The target was the Peptidase C4 domain of genome polyprotein 1 from Barley mild mosaic virus.

Target sequence: ATLEGMTMKPMSAFTIDSAKMVGFIKTAKDTLNCILYGDWIIAPAHIQQGEGDITFIFQHTQFTTTTERLASYGIRQFKGLDLVVIRRPQQIRAVKKDMRASILDTPTEVQMLYLSTKGGKYQVSTSAVCFPHYNNRWGHVISTAEGMCGCIVFNPTTNHIVGIHVSYNDTRRRNEFQAFTSDVLTTINAPGHEIPFSPWVFDWKFCGYTTKPRNMQSAP

Starting minibinder sequence: GLTVEKKGKKVKFYDKDGNELTLEEMKELAKEHLDEEDVKDFLEMVKDMQEDDGDDFEEVKINLN

Here is the predicted structure of the unmutated complex.
């Protein structure tokens, strides 16, 4: 798998004014999307690479902290999923849930809602039908670009979030998103609660990758 | 913009040009650009940062447009 995703046809998207639930999570090596969902932040587990401080950007606020401090707020890993749930730091204000999260169980039409790393604009992709792959990942033919990992994947008919973009499946030649499991929904739908301390580390085997995934970050 | 910086136990405030502000100057700048509800929430966040005994670095930057 390729952790950045792949452009498979020309990118086509339209700009919207704002999407308060979508922001950036930045490390020394990468800038990805993340989702602000009540008392929680949802991000790809593979953002947990590299050293240095972590910056969250939501609307007009940037919050920078150390990985050690962030882990003390609480990070929940999920076996088989390229997804972490981080307790929202108090410095980042909660936002209204304009979209609710739900379980995806049948092929359906999806779109992506993301914050573009080129210019910082909120964008909505074209739609495509998704099909199930392994480990509750689903494949589709919507093109992705650098930084779109972590963005909202949603069902436009229900307006529900069904997962986050995580990778390109090299064998199937499709972009993949990580759909939510019931365990993820239980975690993110509960009011803020204590979760175990977890180190800032990406264990790709634990996340359900069968071969070591490749990084497509800003390589020369 | 307005920056709140915590290095260890010390919290400092800066304007968009990097000039250090006193607490009162920071409060006035916030009141000038934020509505009453947002000012209250922002100052509570600053108080929590001041009371945090952590020895870590944290920084909040806000665009006050």
């Amino acid at each position: 798998a390729t952790l950045e995703g792949m452009t498979m046809k020309p990118m086509s998207a339209f700009t919207i004014d704002s999407a308060k639930m979508v922001g950036f999570i930045k490390t020394a090596k990468d800038t990805l999307n993340c989702i602000l969902y009540g008392d929680w932040i949802i991000a790809p587990a593979h953002i947990q690479q590299g050293e240095g401080d972590i910056t969250f950007i939501f609307q007009h606020t940037q919050f920078t902290t150390t990985t050690e401090r962030l882990a003390s707020y609480g990070i929940r890993q999920f076996k088989g999923l390229d997804l972490v749930v981080i307790r929202r730091p108090q410095q980042i204000r909660a936002v209204k849930k304009d979209m609710r999260a739900s379980i995806l169980d049948t092929p359906t039409e999806v779109q992506m809602l993301y914050l573009s790393t080129k210019g910082g604009k909120y964008q909505v992709s074209t739609s495509a039908v998704c099909f199930p792959h392994y480990n509750n990942r689903w494949g589709h033919v919507i093109s992705t670009a650098e930084g779109m990992c972590g963005c909202i994947v949603f069902n436009p008919t229900t307006n529900h979030i069904v997962g986050i973009h995580v990778s390109y499946n090299d064998t199937r030649r499709r972009n993949e998103f990580q759909a939510f499991t019931s365990d993820v929904l239980t975690t993110i739908n509960a009011p803020g609660h204590e979760i175990p301390f977890s180190p800032w580390v990406f264990d790709w085997k634990f996340c359900g990758y069968t071969t070591k995934p490749r990084n497509m970050q800003s390589a020369p | 913009g307005l920056t709140v910086e915590k290095k260890g136990k010390k919290v400092k405030f800066y304007d968009k040009d990097g000039n250090e502000l006193t607490l009162e100057e920071m409060k006035e700048l916030a009141k000038e650009h934020l509505d009453e509800e947002d000012v209250k929430d922002f100052l509570e966040m600053v108080k929590d940062m001041q009371e945090d005994d952590g020895d870590d670095f944290e920084e909040v930057k806000i665009n006050l447009n």

All structures and outcomes described here were predicted by computation, and none was measured in an experiment.

The first variant carried E59K, a charge reversal in the third strand of the binder. The starting design, its parent, had no reliable placement on the target, so E59 had no assignable contacts. The variant ranked about the same. Its placement was also uncertain, and the swap was not kept.

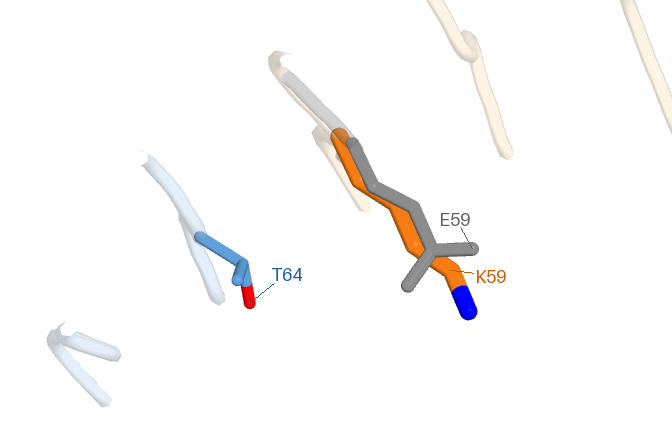
Binder swap E59K is shown with target T64, with the old side chain in gray, the new one in orange and the target in blue. Throughout, dashed lines are the polar contacts of just the one model drawn; the text follows the consensus of the predictions, so the two can differ.

E58T replaced the neighboring glutamate, whose partners were likewise unknown, with a short, neutral side chain. This variant ranked worse than the parent and was dropped. No dependable binding mode emerged, so contacts could not explain the decline.

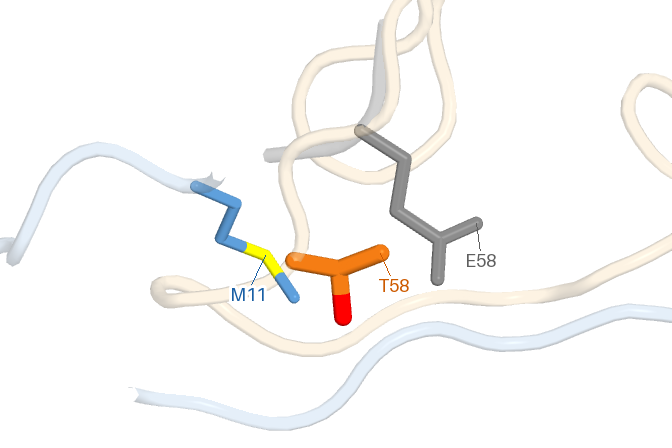
E58T is shown with target M11, with the parent binder overlaid on the variant's pose.

D48S+K61F removed an acid from the binder's second helix and put an aromatic ring in place of a third-strand lysine; neither original residue had defined contacts. The pair ranked far better and became the parent. The binder now had a well-defined position: its S48 hydrogen-bonded to target Q90, while its F61 packed against target Q62 and paired with it backbone to backbone. Strand pairing supported by the helix probably held the modelled complex together, but the gain could not be assigned to either swap alone.

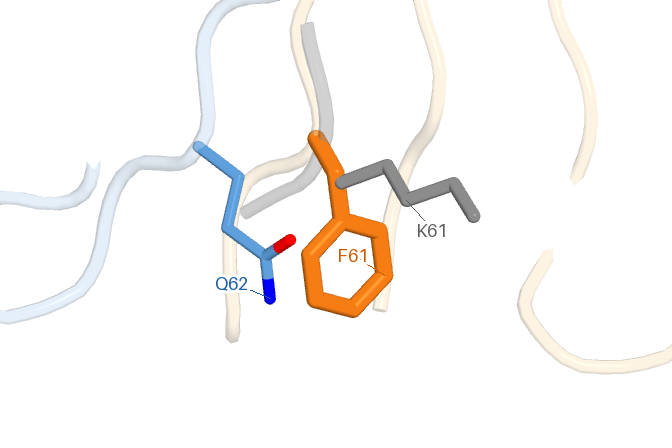
K61F is shown with target Q62.

M49W+I62Q enlarged a second-helix methionine that rested on target Q91 and put a polar side chain in place of a strand isoleucine that lay against target T61. The variant was predicted to bind far worse and was discarded. It could no longer be placed reliably. Tryptophan may have been too bulky, or glutamine may have weakened hydrophobic packing around the strand; the two effects were not separated.

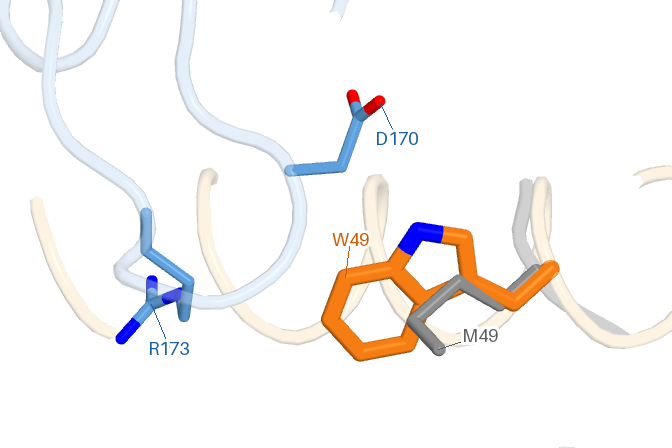
M49W is shown with target D170 and R173, with the parent binder superposed on the variant's pose.

E59S shortened a strand residue whose backbone hydrogen-bonded to that of target T64. The ranking was essentially unchanged, and the parent stayed. Serine kept the bond, as expected for a main-chain interaction. Elsewhere, binder N65 gained a hydrogen bond to target H60, and binder F61 lost its packing against target Q62.

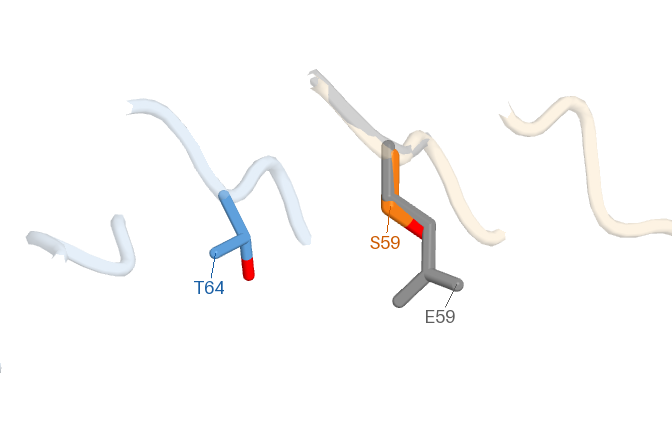
E59S is shown with target T64.

D56E lengthened an acidic residue in the loop before the binder's third strand, where aspartate lay against target R69. The modelled interface deteriorated, so aspartate was retained. Glutamate contacted target T66 instead, suggesting that keeping the negative charge was not enough when the longer side chain sat differently.

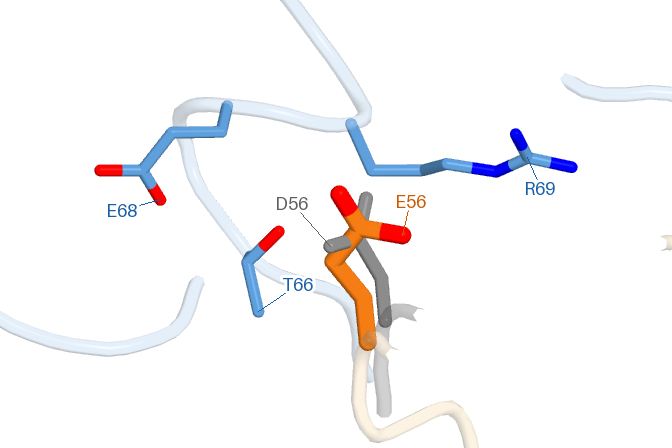
D56E is shown with target T66, E68 and R69.

E59K was tried again, now in a parent where E59 paired with the backbone of target T64. It ranked about level with that parent and was not carried forward. Lysine preserved the backbone bond. Binder D38 and M45 gained contacts with target R93 and Q90, respectively, while binder V60 and I62 lost theirs with target F63 and T61, and binder D55 approached the like-charged target E68. With acidic, neutral and basic residues all tolerated, position 59 appeared to contribute mainly through its backbone.

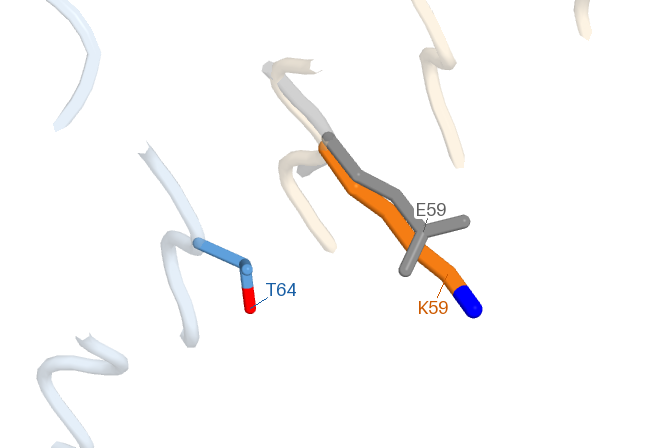
E59K is shown with target T64.

E58H put an imidazole ring in place of a third-strand glutamate. In the parent, that glutamate lay against target F63, T65 and R69, hydrogen-bonded to target T65, Y73 and Q91, and formed a salt bridge with R69. The variant ranked far lower and was rejected. It had no trustworthy position on the target from which to read new contacts. Histidine is bulkier and carries no negative charge, so it probably could neither pair with the arginine in the same way nor satisfy the surrounding hydrogen-bond donors. Adjacent side chains on a strand point in opposite directions, which may explain why positions 58 and 59 responded so differently.

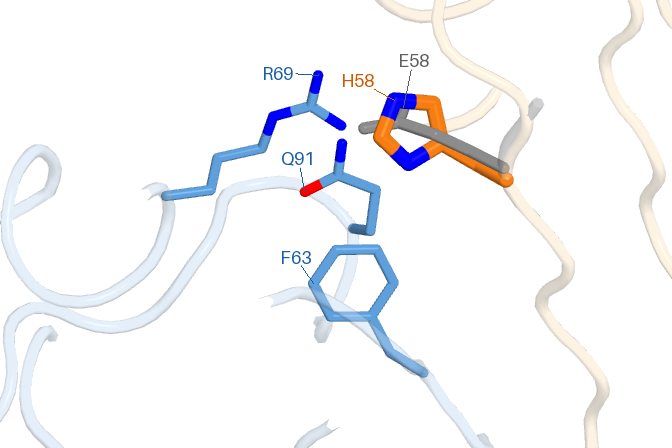
E58H is shown with target F63, R69 and Q91, with the parent binder overlaid on the variant's pose.

F61T put a small, branched side chain where the binder's phenylalanine had both packed against target Q62 and bonded to its backbone. The swap was predicted to stabilize the complex, and this variant became the parent. Threonine retained only the backbone bond, and binder V60 and I62 also lost their packing against target F63 and T61. The contacts therefore did not explain the gain. One possibility is that threonine's strong preference for β-strands favored the paired conformation.

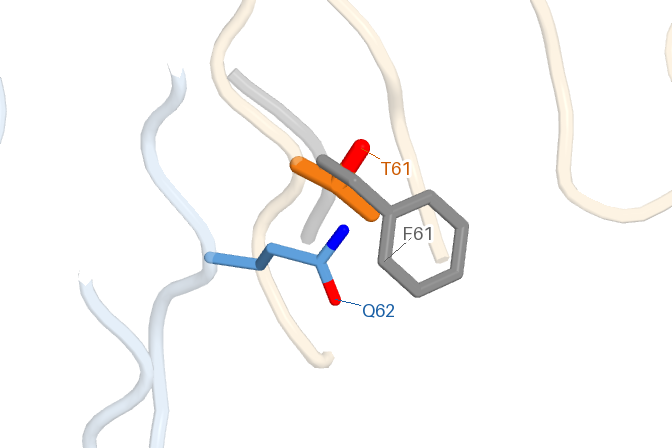
F61T is shown with target Q62.

D41E added a methylene group to a second-helix aspartate that formed a salt bridge with target R93. Predicted binding hardly changed, so the parent was retained. Glutamate only grazed R93, but binder D38 came into contact with that arginine, and binder D56 lost its packing against target R69. The salt bridge from position 41 seemed dispensable, perhaps because a neighbor on the helix could partly stand in.

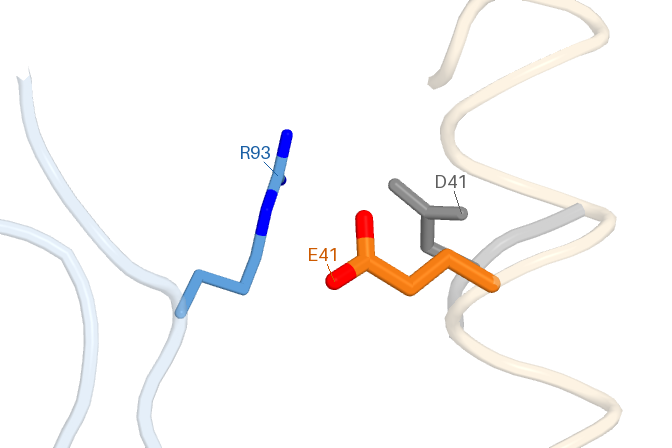
D41E is shown with target R93.

E58D+T61F shortened the binder glutamate that bonded to target T65, R69, Y73 and Q91, and restored phenylalanine where threonine paired with the backbone of target Q62. Together the swaps were predicted to destabilize the complex severely, and neither was kept. The binder's placement became uncertain. Phenylalanine at position 61 had already ranked below threonine, but it had supported a well-defined complex, which cast suspicion on E58D, although that swap was not tested alone. Aspartate has the same charge as glutamate and may simply have been too short to reach the same partners.

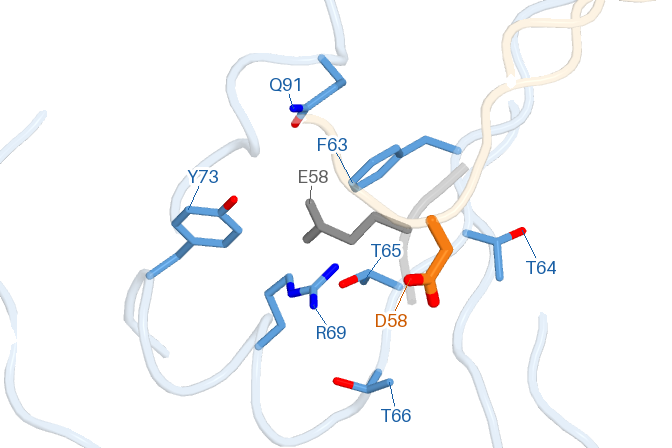
E58D is shown with target F63, T64, T65, T66, R69, Y73 and Q91.

D56F exchanged the loop aspartate lying against target R69 for an uncharged aromatic residue. The modelled interface improved greatly, making this variant the parent. Phenylalanine rested on the same arginine, so the gain seemed to lie in the nature of the contact. A flat ring can cover an arginine's aliphatic stem or make a cation–π interaction with its charged end. Since R69 already had a salt-bridge partner in binder E58, such a surface may have been more useful than another acid.

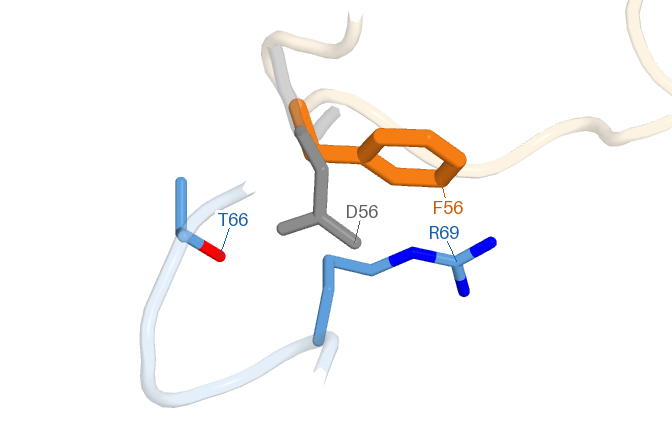
D56F is shown with target T66 and R69.

V60E introduced a negative charge into the binder's third strand, at a valine that touched target Q91. This variant ranked far worse, and valine stayed. No reliable arrangement of the complex remained. Position 60 should share a face of the strand with binder E58, so the new carboxylate may have been partly buried close to another acid, while also removing hydrophobic support for the strand.

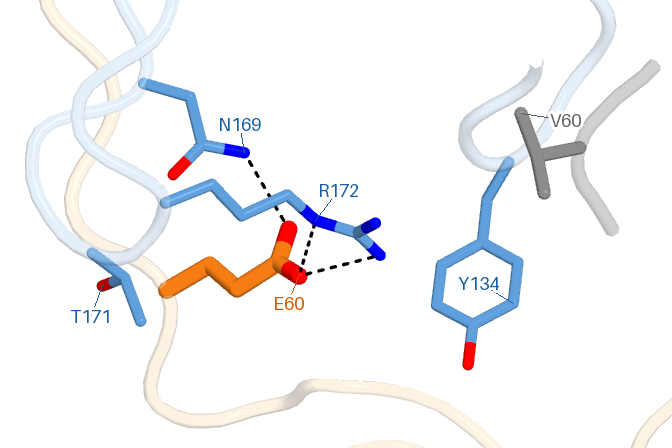
V60E is shown with target Y134, N169, T171 and R172, with the parent binder superposed on the variant's pose.

F56E put an acid back in the loop, replacing the ring that rested on target R69. The result was predicted to bind far worse and was set aside. Glutamate touched target T66 and R69 but also sat near the negatively charged target E68. Binder F57 lost its contact with target T64, while binder I62 regained one with target T61. Loss of the aromatic surface and repulsion from E68 probably both contributed, consistent with glutamate having ranked below aspartate here as well.

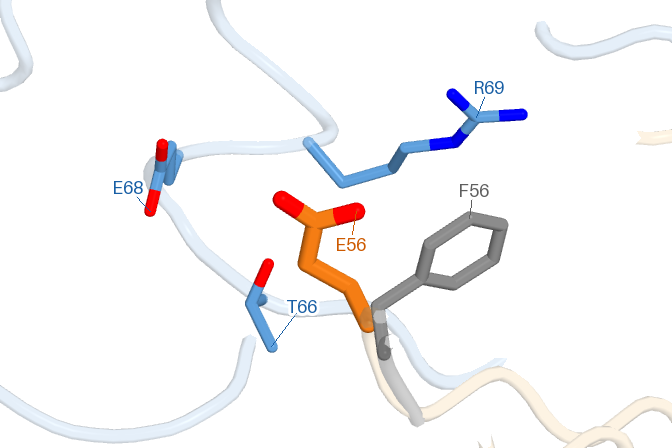
F56E is shown with target T66, E68 and R69.

S48L+F56W replaced the helix serine that hydrogen-bonded to target Q90 with leucine and enlarged the ring lying against target R69. The combination ranked far lower and was not adopted. The binder no longer settled into a dependable position. Leucine's side chain cannot form a hydrogen bond and may have crowded Q90, or tryptophan may have been too large for the space beside R69. Either swap, or both, could have been responsible.

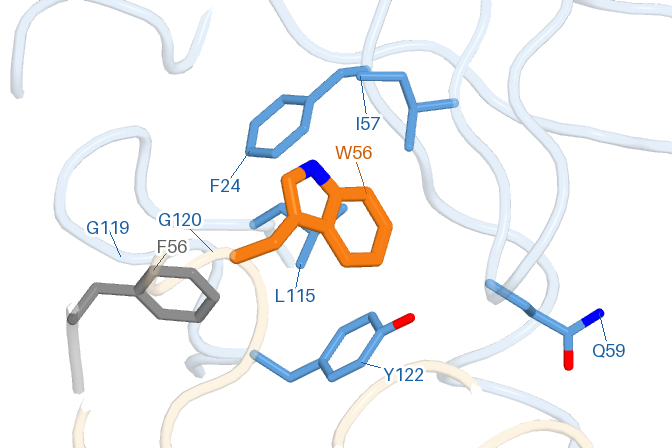
F56W is shown with target F24, I57, Q59, L115 and Y122, with the parent binder overlaid on the variant's pose.

The best design overall was the D56F variant, which differed from the start by D48S+D56F+K61T. It ranked far better than the starting design, and its interface was predicted with confidence.

Final minibinder sequence: GLTVEKKGKKVKFYDKDGNELTLEEMKELAKEHLDEEDVKDFLEMVKSMQEDDGDFFEEVTINLN

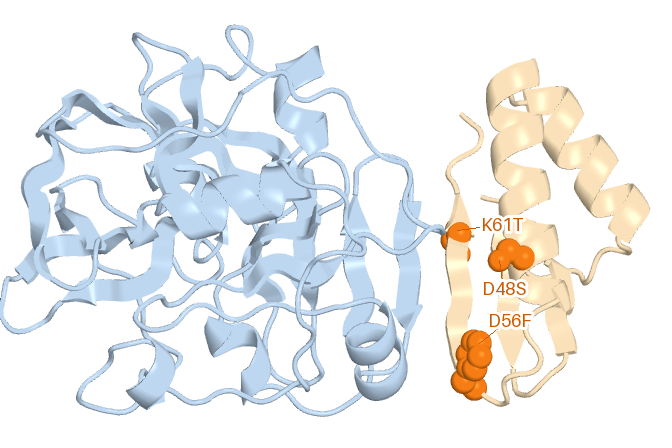
The whole final complex is shown with the target in pale blue, the binder in pale orange and the side chains that differ from the start as orange spheres.

For this target, the predictions favored a binder strand paired with the target's 60–64 segment, with backbone hydrogen bonds from binder E59, T61 and N63 to target T64, Q62 and H60, respectively. Binder position 59 accepted serine or lysine, and position 61 did better with threonine than with phenylalanine. The central side chain appeared to be binder E58, whose length and charge suited a salt bridge with target R69 and hydrogen bonds to target T65, Y73 and Q91. Beside it, the models preferred phenylalanine at binder position 56, against target R69, and the small hydrophobic valine at position 60, against target Q91.

The binder's second helix supplied the rest of the favored arrangement: a small polar S48 bonded to target Q90, flexible M45 and M49 lay against target Q91, and acidic D38 paired with target R93. The predictions argued against histidine or threonine at binder position 58, probably aspartate there too, and glutamate at positions 56 or 60. They also disfavored M49W+I62Q and S48L+F56W, although those swaps were judged only as pairs.